Reading an antibody interface on a DUF3024 domain protein, one mutant at a time

The target is a DUF3024 domain-containing protein from Lewinellaceae, and the binder is an antibody Fv with a heavy and a light chain.

Target sequence: MDNIKEYLDQYVQSIRPPAEIRPNLDINYSIENHSVYINEVRPRDYGNLADYRSYPNVKFTYVKSRNIWKIYWMRADLKWHAYTPAKEVNTIEDAIKVYDADEYGCFKG
Starting antibody, heavy and light chains: VH: QVQLQQSGPELVKPGASVKISCKASGYFFTGYHISWVKQRPGEGPEWIGRINPSRGVSSSTGKFKDKATLTADKSSNTAYIHLSSLTSEDSAVYFCARKGPHIGFDYWGQGTTLTVSS VL: DIQMTQSPASLSASVGEAVTITCRLSENTDNELAWYQQKQGKSPQLLVYRASDLFEGVPSRFSGSGSGTQFSLKINSLQPEDFGTYYCQHSDMYPITFGGGTKLEIK

Antibody residues are numbered sequentially along each chain. Structures and binding changes alike come from a computational model that scores predicted interfaces; nothing here is measured.

The target site combines strands, short helical stretches and a C-terminal loop running from Asp102 to Gly109. It offers greasy surface (Pro17, Pro18, Trp73, Pro85, Tyr104), acids (Asp100, Asp102, Glu103) and a basic residue, Arg75. In the starting model, heavy Phe28 lies against Pro17, Pro18 and Ile21, and heavy Arg55 forms a salt bridge with Asp100. Light Asp30 and Asp92 pair with Arg75, light Met93 sits among Trp73, Pro85, Tyr104 and Cys106, and light Tyr94 lies on Tyr104 and Gly105. Each mutant below is built from the parent, the best design so far, and is compared with it.

In this binder, heavy asparagine 52 to phenylalanine, combined with light aspartate 92 to tryptophan, methionine 93 to valine and tyrosine 94 to arginine, reduces predicted binding. The parent stays. Light Trp92 still covers target Trp73 but gives up the salt bridge with Arg75. Light Val93 no longer reaches Pro85 or Cys106, and light Arg94 finds no lasting partner. Heavy Phe52 touches Asp102 and Lys108. The light-chain losses probably outweigh the heavy-chain gains, though no single mutation can be blamed.

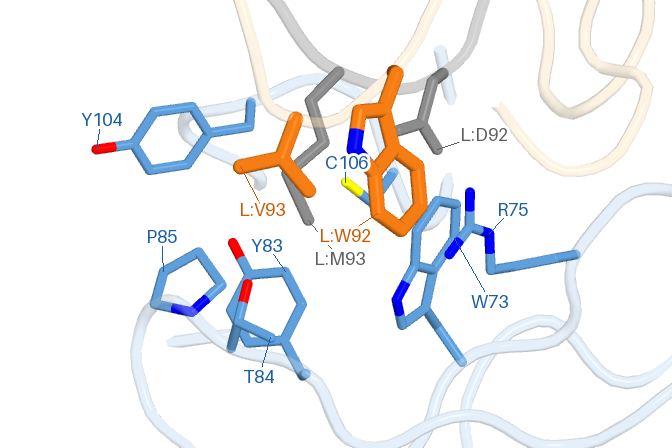
Light methionine 93 to valine and aspartate 92 to tryptophan near target Trp73, Arg75, Pro85 and Tyr104, with old side chains gray, new ones orange and target residues blue. These views use one predicted model apiece and draw its polar contacts as dashes; the discussion ignores those that don't recur across predictions.

The next mutant joins heavy phenylalanine 28 to valine, arginine 55 to leucine and serine 59 to aspartate with light aspartate 92 to leucine. Predicted outcome: loss of affinity, so the parent is kept. The model finds no placement it trusts, so new contacts cannot be read. In the parent, heavy Arg55 and light Asp92 each hold a salt bridge, with target Asp100 and Arg75. Leucine carries no charge to replace them, which may be part of the loss.

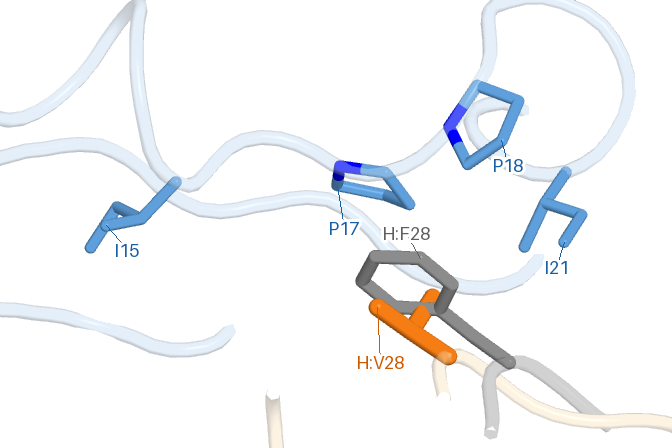
Heavy phenylalanine 28 to valine, with target Ile15, Pro17, Pro18 and Ile21.

For heavy histidine 33 to aspartate, lysine 99 to glutamine and proline 101 to leucine, together with light tyrosine 94 to arginine, predicted binding to the target is lower. The parent remains. Again the model settles on no reliable pose. Heavy His33 rests on target Asp102 in the parent, so an aspartate there would probably meet like charge. The other three mutations may matter as well.

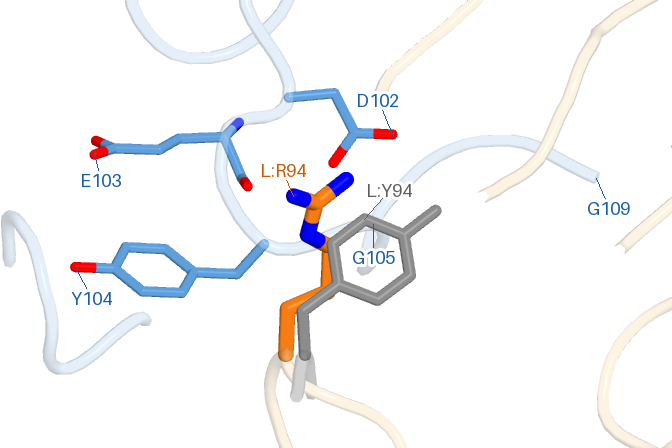
Light tyrosine 94 to arginine, with target Asp102, Glu103, Tyr104, Gly105 and Gly109.

In this binder, heavy phenylalanine 28 to tyrosine with light threonine 29 to serine, methionine 93 to glutamate and tyrosine 94 to proline reduces predicted binding, and the parent is unchanged. Heavy Tyr28 keeps Pro17 and Pro18. Light Ser29 loses the backbone hydrogen bond to Arg75, and light Pro94 keeps only Tyr104. Light Glu93 retains Trp73 but not Pro85, Tyr104 or Cys106. A charged side chain is probably a poor fit for that greasy pocket, but the mutations are not separated.

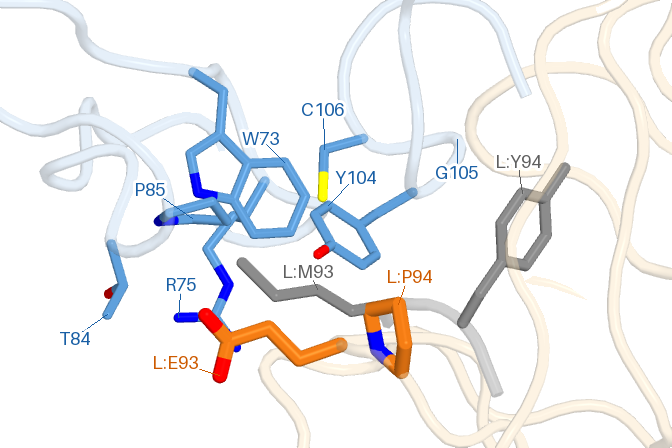
Light methionine 93 to glutamate and tyrosine 94 to proline, with target Trp73, Pro85, Tyr104 and Cys106.

A smaller set pairs heavy asparagine 52 to leucine with proline 101 to serine. Predicted outcome: no real change in affinity, and the parent stays. Heavy Leu52 leans on target Lys108, while Ser101 makes only slight contact, as the proline did. Heavy Lys99 loses its hydrogen bond to the backbone of Gly109, but heavy His33 gains one to Asp102. These exchanges may simply balance.

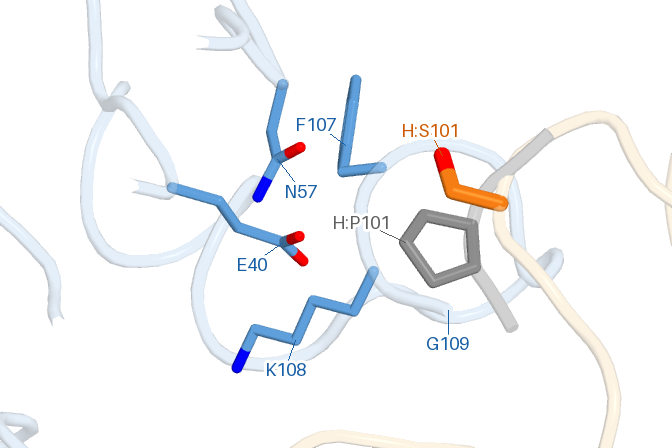
Heavy proline 101 to serine, with target Glu40, Asn57, Phe107, Lys108 and Gly109.

For heavy glycine 31 to tyrosine, alone, predicted binding to the target is far higher, and this mutant becomes the parent. Gly31 has no side chain and only grazes Lys108. Tyr31 spreads over target Leu25, Ile27, Glu40, Lys108 and Gly109, and hydrogen-bonds to Glu40 and Asn57. Heavy Lys99 gives up its contacts with Gly109. The likely reason for the gain is that a large aromatic side chain with a polar hydroxyl now uses surface that glycine leaves empty.

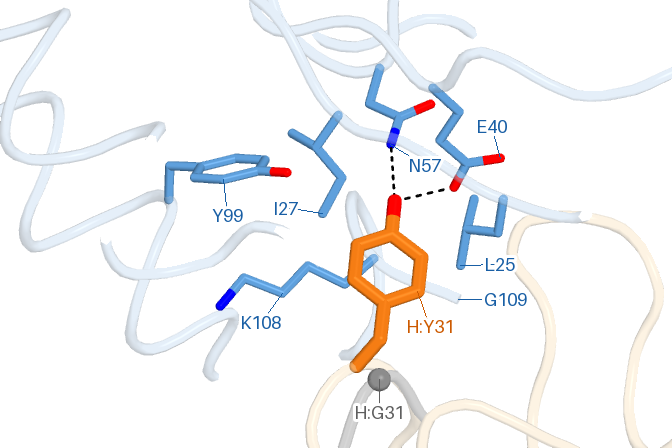
Heavy glycine 31 to tyrosine, with target Leu25, Ile27, Glu40, Asn57, Lys108 and Gly109.

In this binder, heavy tyrosine 32 to leucine, serine 59 to aspartate and glycine 100 to glutamate, with light methionine 93 to arginine, reduces predicted binding. The parent holds. Light Arg93 loses target Trp73, Tyr83 and Pro85 and only brushes Tyr104 and Cys106. Heavy Leu32 moves from Gly109 to Lys108, and heavy Tyr31 loses its hydrogen bond to Asn57. As with glutamate, charge at light position 93 probably suits the greasy pocket badly, but the blame is shared.

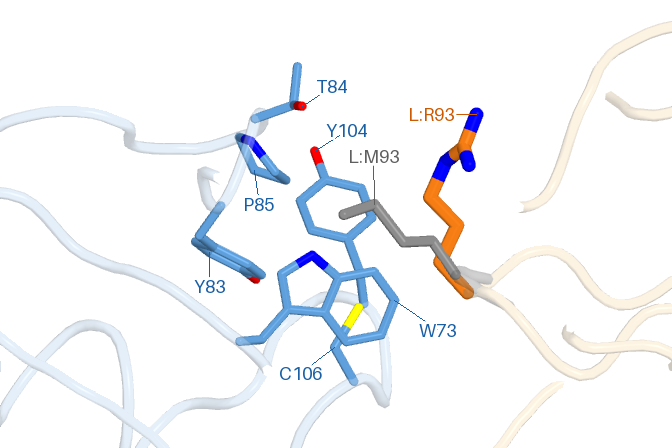
Light methionine 93 to arginine, with target Trp73, Tyr83, Pro85, Tyr104 and Cys106.

Next comes heavy phenylalanine 28 to tyrosine by itself. Predicted outcome: no real change in affinity, so the parent keeps its phenylalanine. Tyr28 still covers target Arg16, Pro17 and Pro18, touches Leu25 as well, and adds hydrogen bonds to the backbone of Ile15 and Arg16. The contacts do not explain why these additions bring no predicted benefit.

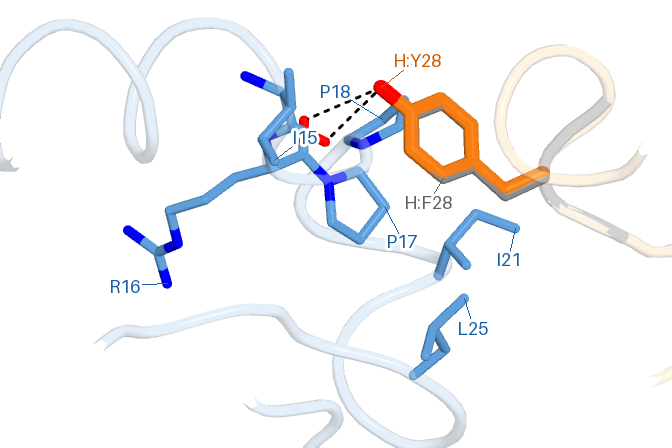
Heavy phenylalanine 28 to tyrosine, with target Ile15, Arg16, Pro17, Pro18, Ile21 and Leu25.

For the same heavy phenylalanine 28 to tyrosine, now joined by heavy proline 101 to lysine, predicted binding to the target is higher. Both mutations enter the parent. Pro101 touches Phe107, Lys108 and Gly109; Lys101 touches Cys106 and Phe107 and hydrogen-bonds to target Asn57. Since Tyr28 alone changes little, the gain depends on Lys101, either by itself or in combination with Tyr28. A long polar side chain that can reach Asn57 is a plausible reason.

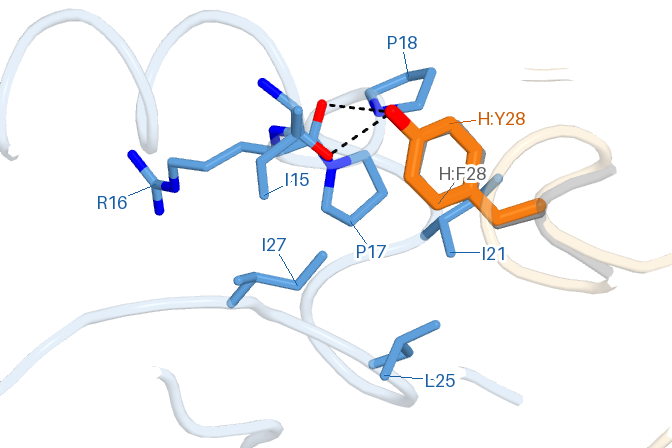
Heavy phenylalanine 28 to tyrosine in the mutant that also carries lysine 101, with target Ile15, Arg16, Pro17, Pro18 and Leu25.

In this binder, heavy serine 54 to aspartate does not appreciably alter predicted binding, and the parent stays. Ser54 makes only faint contact with target Lys108. Asp54 sits near Asp100, a like charge, and heavy Tyr28 loses its hydrogen bonds to Ile15 and Arg16. Those changes would suggest a loss, so the contacts do not account for the steady result.

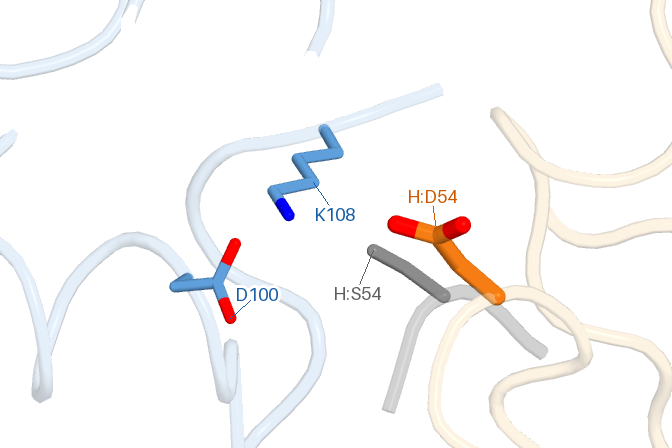
Heavy serine 54 to aspartate, with target Asp100 and Lys108.

The following mutant takes heavy tyrosine 31 back to glycine. Predicted outcome: loss of affinity, and the parent keeps the tyrosine. Gly31 has no lasting target contact, so the packing on Leu25, Ile27, Lys108 and Gly109 goes, as do the hydrogen bonds to Glu40 and Asn57. Heavy Arg50, Ser59 and Lys101 gain hydrogen bonds to the target backbone, but these seem not to make up for the missing aromatic side chain.

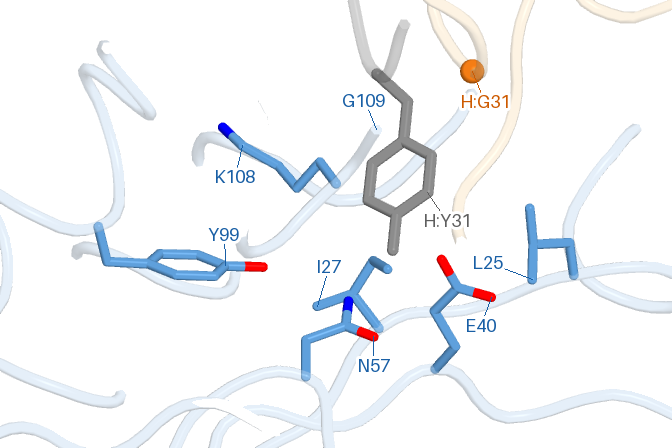
Heavy tyrosine 31 to glycine, with target Leu25, Ile27, Glu40, Asn57, Lys108 and Gly109.

For heavy serine 58 to threonine with light glutamate 32 to aspartate, phenylalanine 55 to leucine and tyrosine 94 to proline, predicted binding to the target is higher. All four mutations join the parent. Heavy position 58 and light position 55 have no steady target contact before or after, and light Asp32 touches Ala76 less than glutamate does. Light Pro94 keeps Tyr104 but loses Glu103, Gly105 and a backbone hydrogen bond. Meanwhile heavy His33 gains a hydrogen bond to Asp102, and heavy Arg50 reaches Tyr104. Those heavy-chain gains may help, but the contacts do not show which mutation matters.

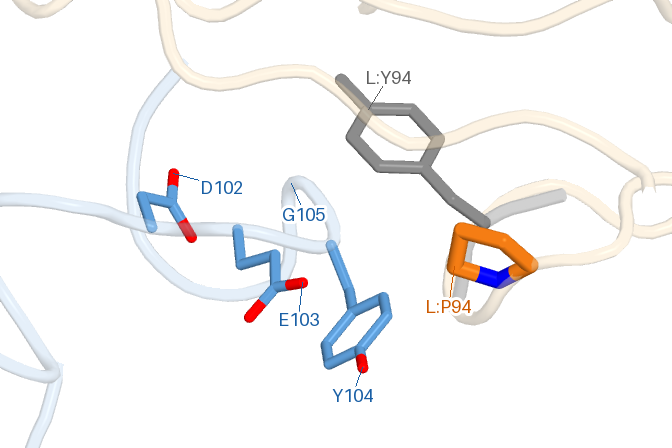
Light tyrosine 94 to proline, with target Asp102, Glu103, Tyr104 and Gly105.

In this binder, light asparagine 31 to histidine does not appreciably alter predicted binding, so the parent stands. His31 stays against target Asp77 but leaves Ala76. Light Asp92 gains a hydrogen bond to the backbone of Ala76, while heavy His102 loses its packing on Met74. Small gains and losses may cancel.

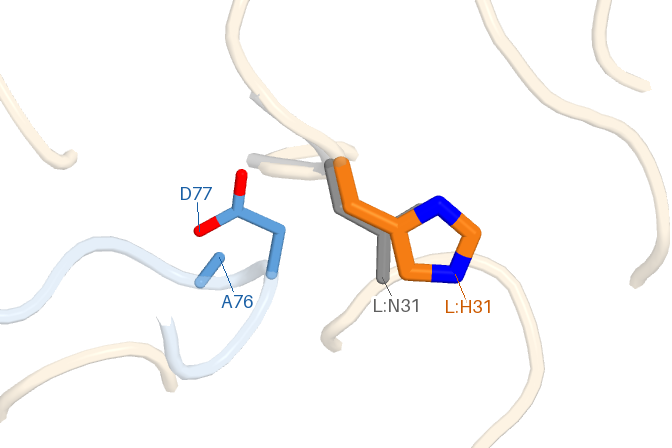
Light asparagine 31 to histidine, with target Ala76 and Asp77.

Light aspartate 92 to valine is tried alone. Predicted outcome: no real change in affinity, and the parent keeps aspartate. In this parent Asp92 lies on target Trp73 without the salt bridge to Arg75 seen at the start. Val92 touches both Trp73 and Arg75. With no salt bridge left to lose, the swap probably costs little.

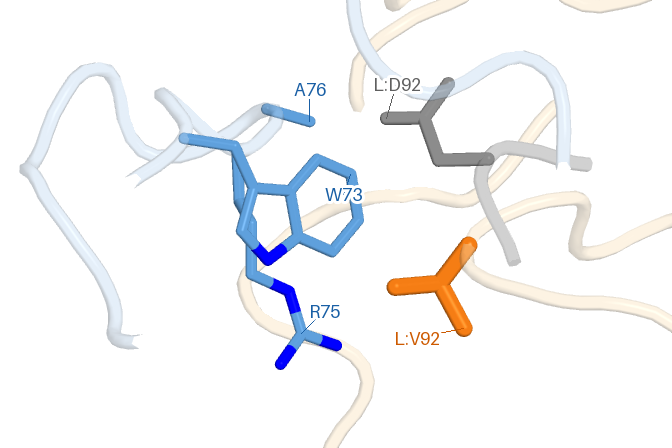
Light aspartate 92 to valine, with target Trp73, Arg75 and Ala76.

For heavy arginine 55 to tyrosine and lysine 99 to proline with light threonine 29 to serine and aspartate 30 to asparagine, predicted binding to the target is lower, and the parent is retained. Heavy Tyr55 hydrogen-bonds to Asp100 in place of a salt bridge. Light Asn30 still touches Arg75 but loses its salt bridge there, along with contacts to Asp77 and His81. Light Ser29 loses its backbone hydrogen bond to Arg75. Losing two charge pairs is a likely contributor, though the four mutations cannot be separated.

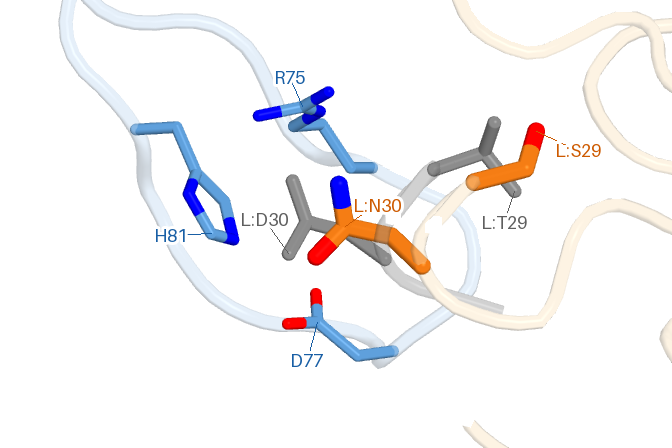
Light aspartate 30 to asparagine and threonine 29 to serine, with target Arg75, Asp77 and His81.

The best design is therefore the parent of that last mutant. It carries heavy Tyr28, Tyr31, Thr58 and Lys101 and light Asp32, Leu55 and Pro94, and its predicted binding is far higher than that of the starting antibody.

Final antibody, heavy and light chains: VH: QVQLQQSGPELVKPGASVKISCKASGYYFTYYHISWVKQRPGEGPEWIGRINPSRGVTSSTGKFKDKATLTADKSSNTAYIHLSSLTSEDSAVYFCARKGKHIGFDYWGQGTTLTVSS VL: DIQMTQSPASLSASVGEAVTITCRLSENTDNDLAWYQQKQGKSPQLLVYRASDLLEGVPSRFSGSGSGTQFSLKINSLQPEDFGTYYCQHSDMPPITFGGGTKLEIK

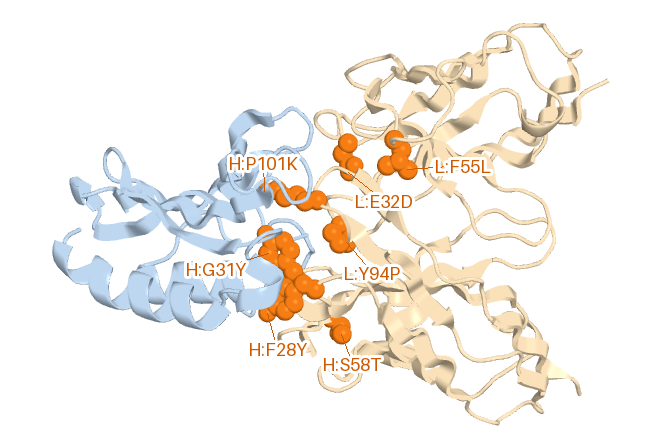
The whole final complex, with the target pale blue, the binder pale orange and the side chains that differ from the start shown as orange spheres.

The predictions favor, above all, a large aromatic side chain with a hydroxyl at heavy position 31, where tyrosine meets target Leu25, Ile27, Glu40 and Asn57. This is the clearest lesson, because adding it alone helps greatly and removing it alone hurts. At heavy position 28, an aromatic ring suits Pro17 and Pro18, with phenylalanine and tyrosine about equal. At heavy position 101, lysine is favored alongside Tyr28, reaching toward Asn57.

Other lessons are less certain because mutations came together. Light position 93 seems to want methionine among Trp73, Pro85 and Tyr104; valine, glutamate and arginine there all appear in weaker mutants. Keeping heavy Arg55 opposite Asp100 and light Asp30 opposite Arg75 looks prudent. Light position 94 accepts proline in the best design, while arginine appears only in weaker ones. Light positions 31 and 92 and heavy position 54 tolerate the single changes tried. It also seems wise to avoid new acids at heavy positions 33 and 59, close to target Asp102 and Glu103, though neither was tested alone.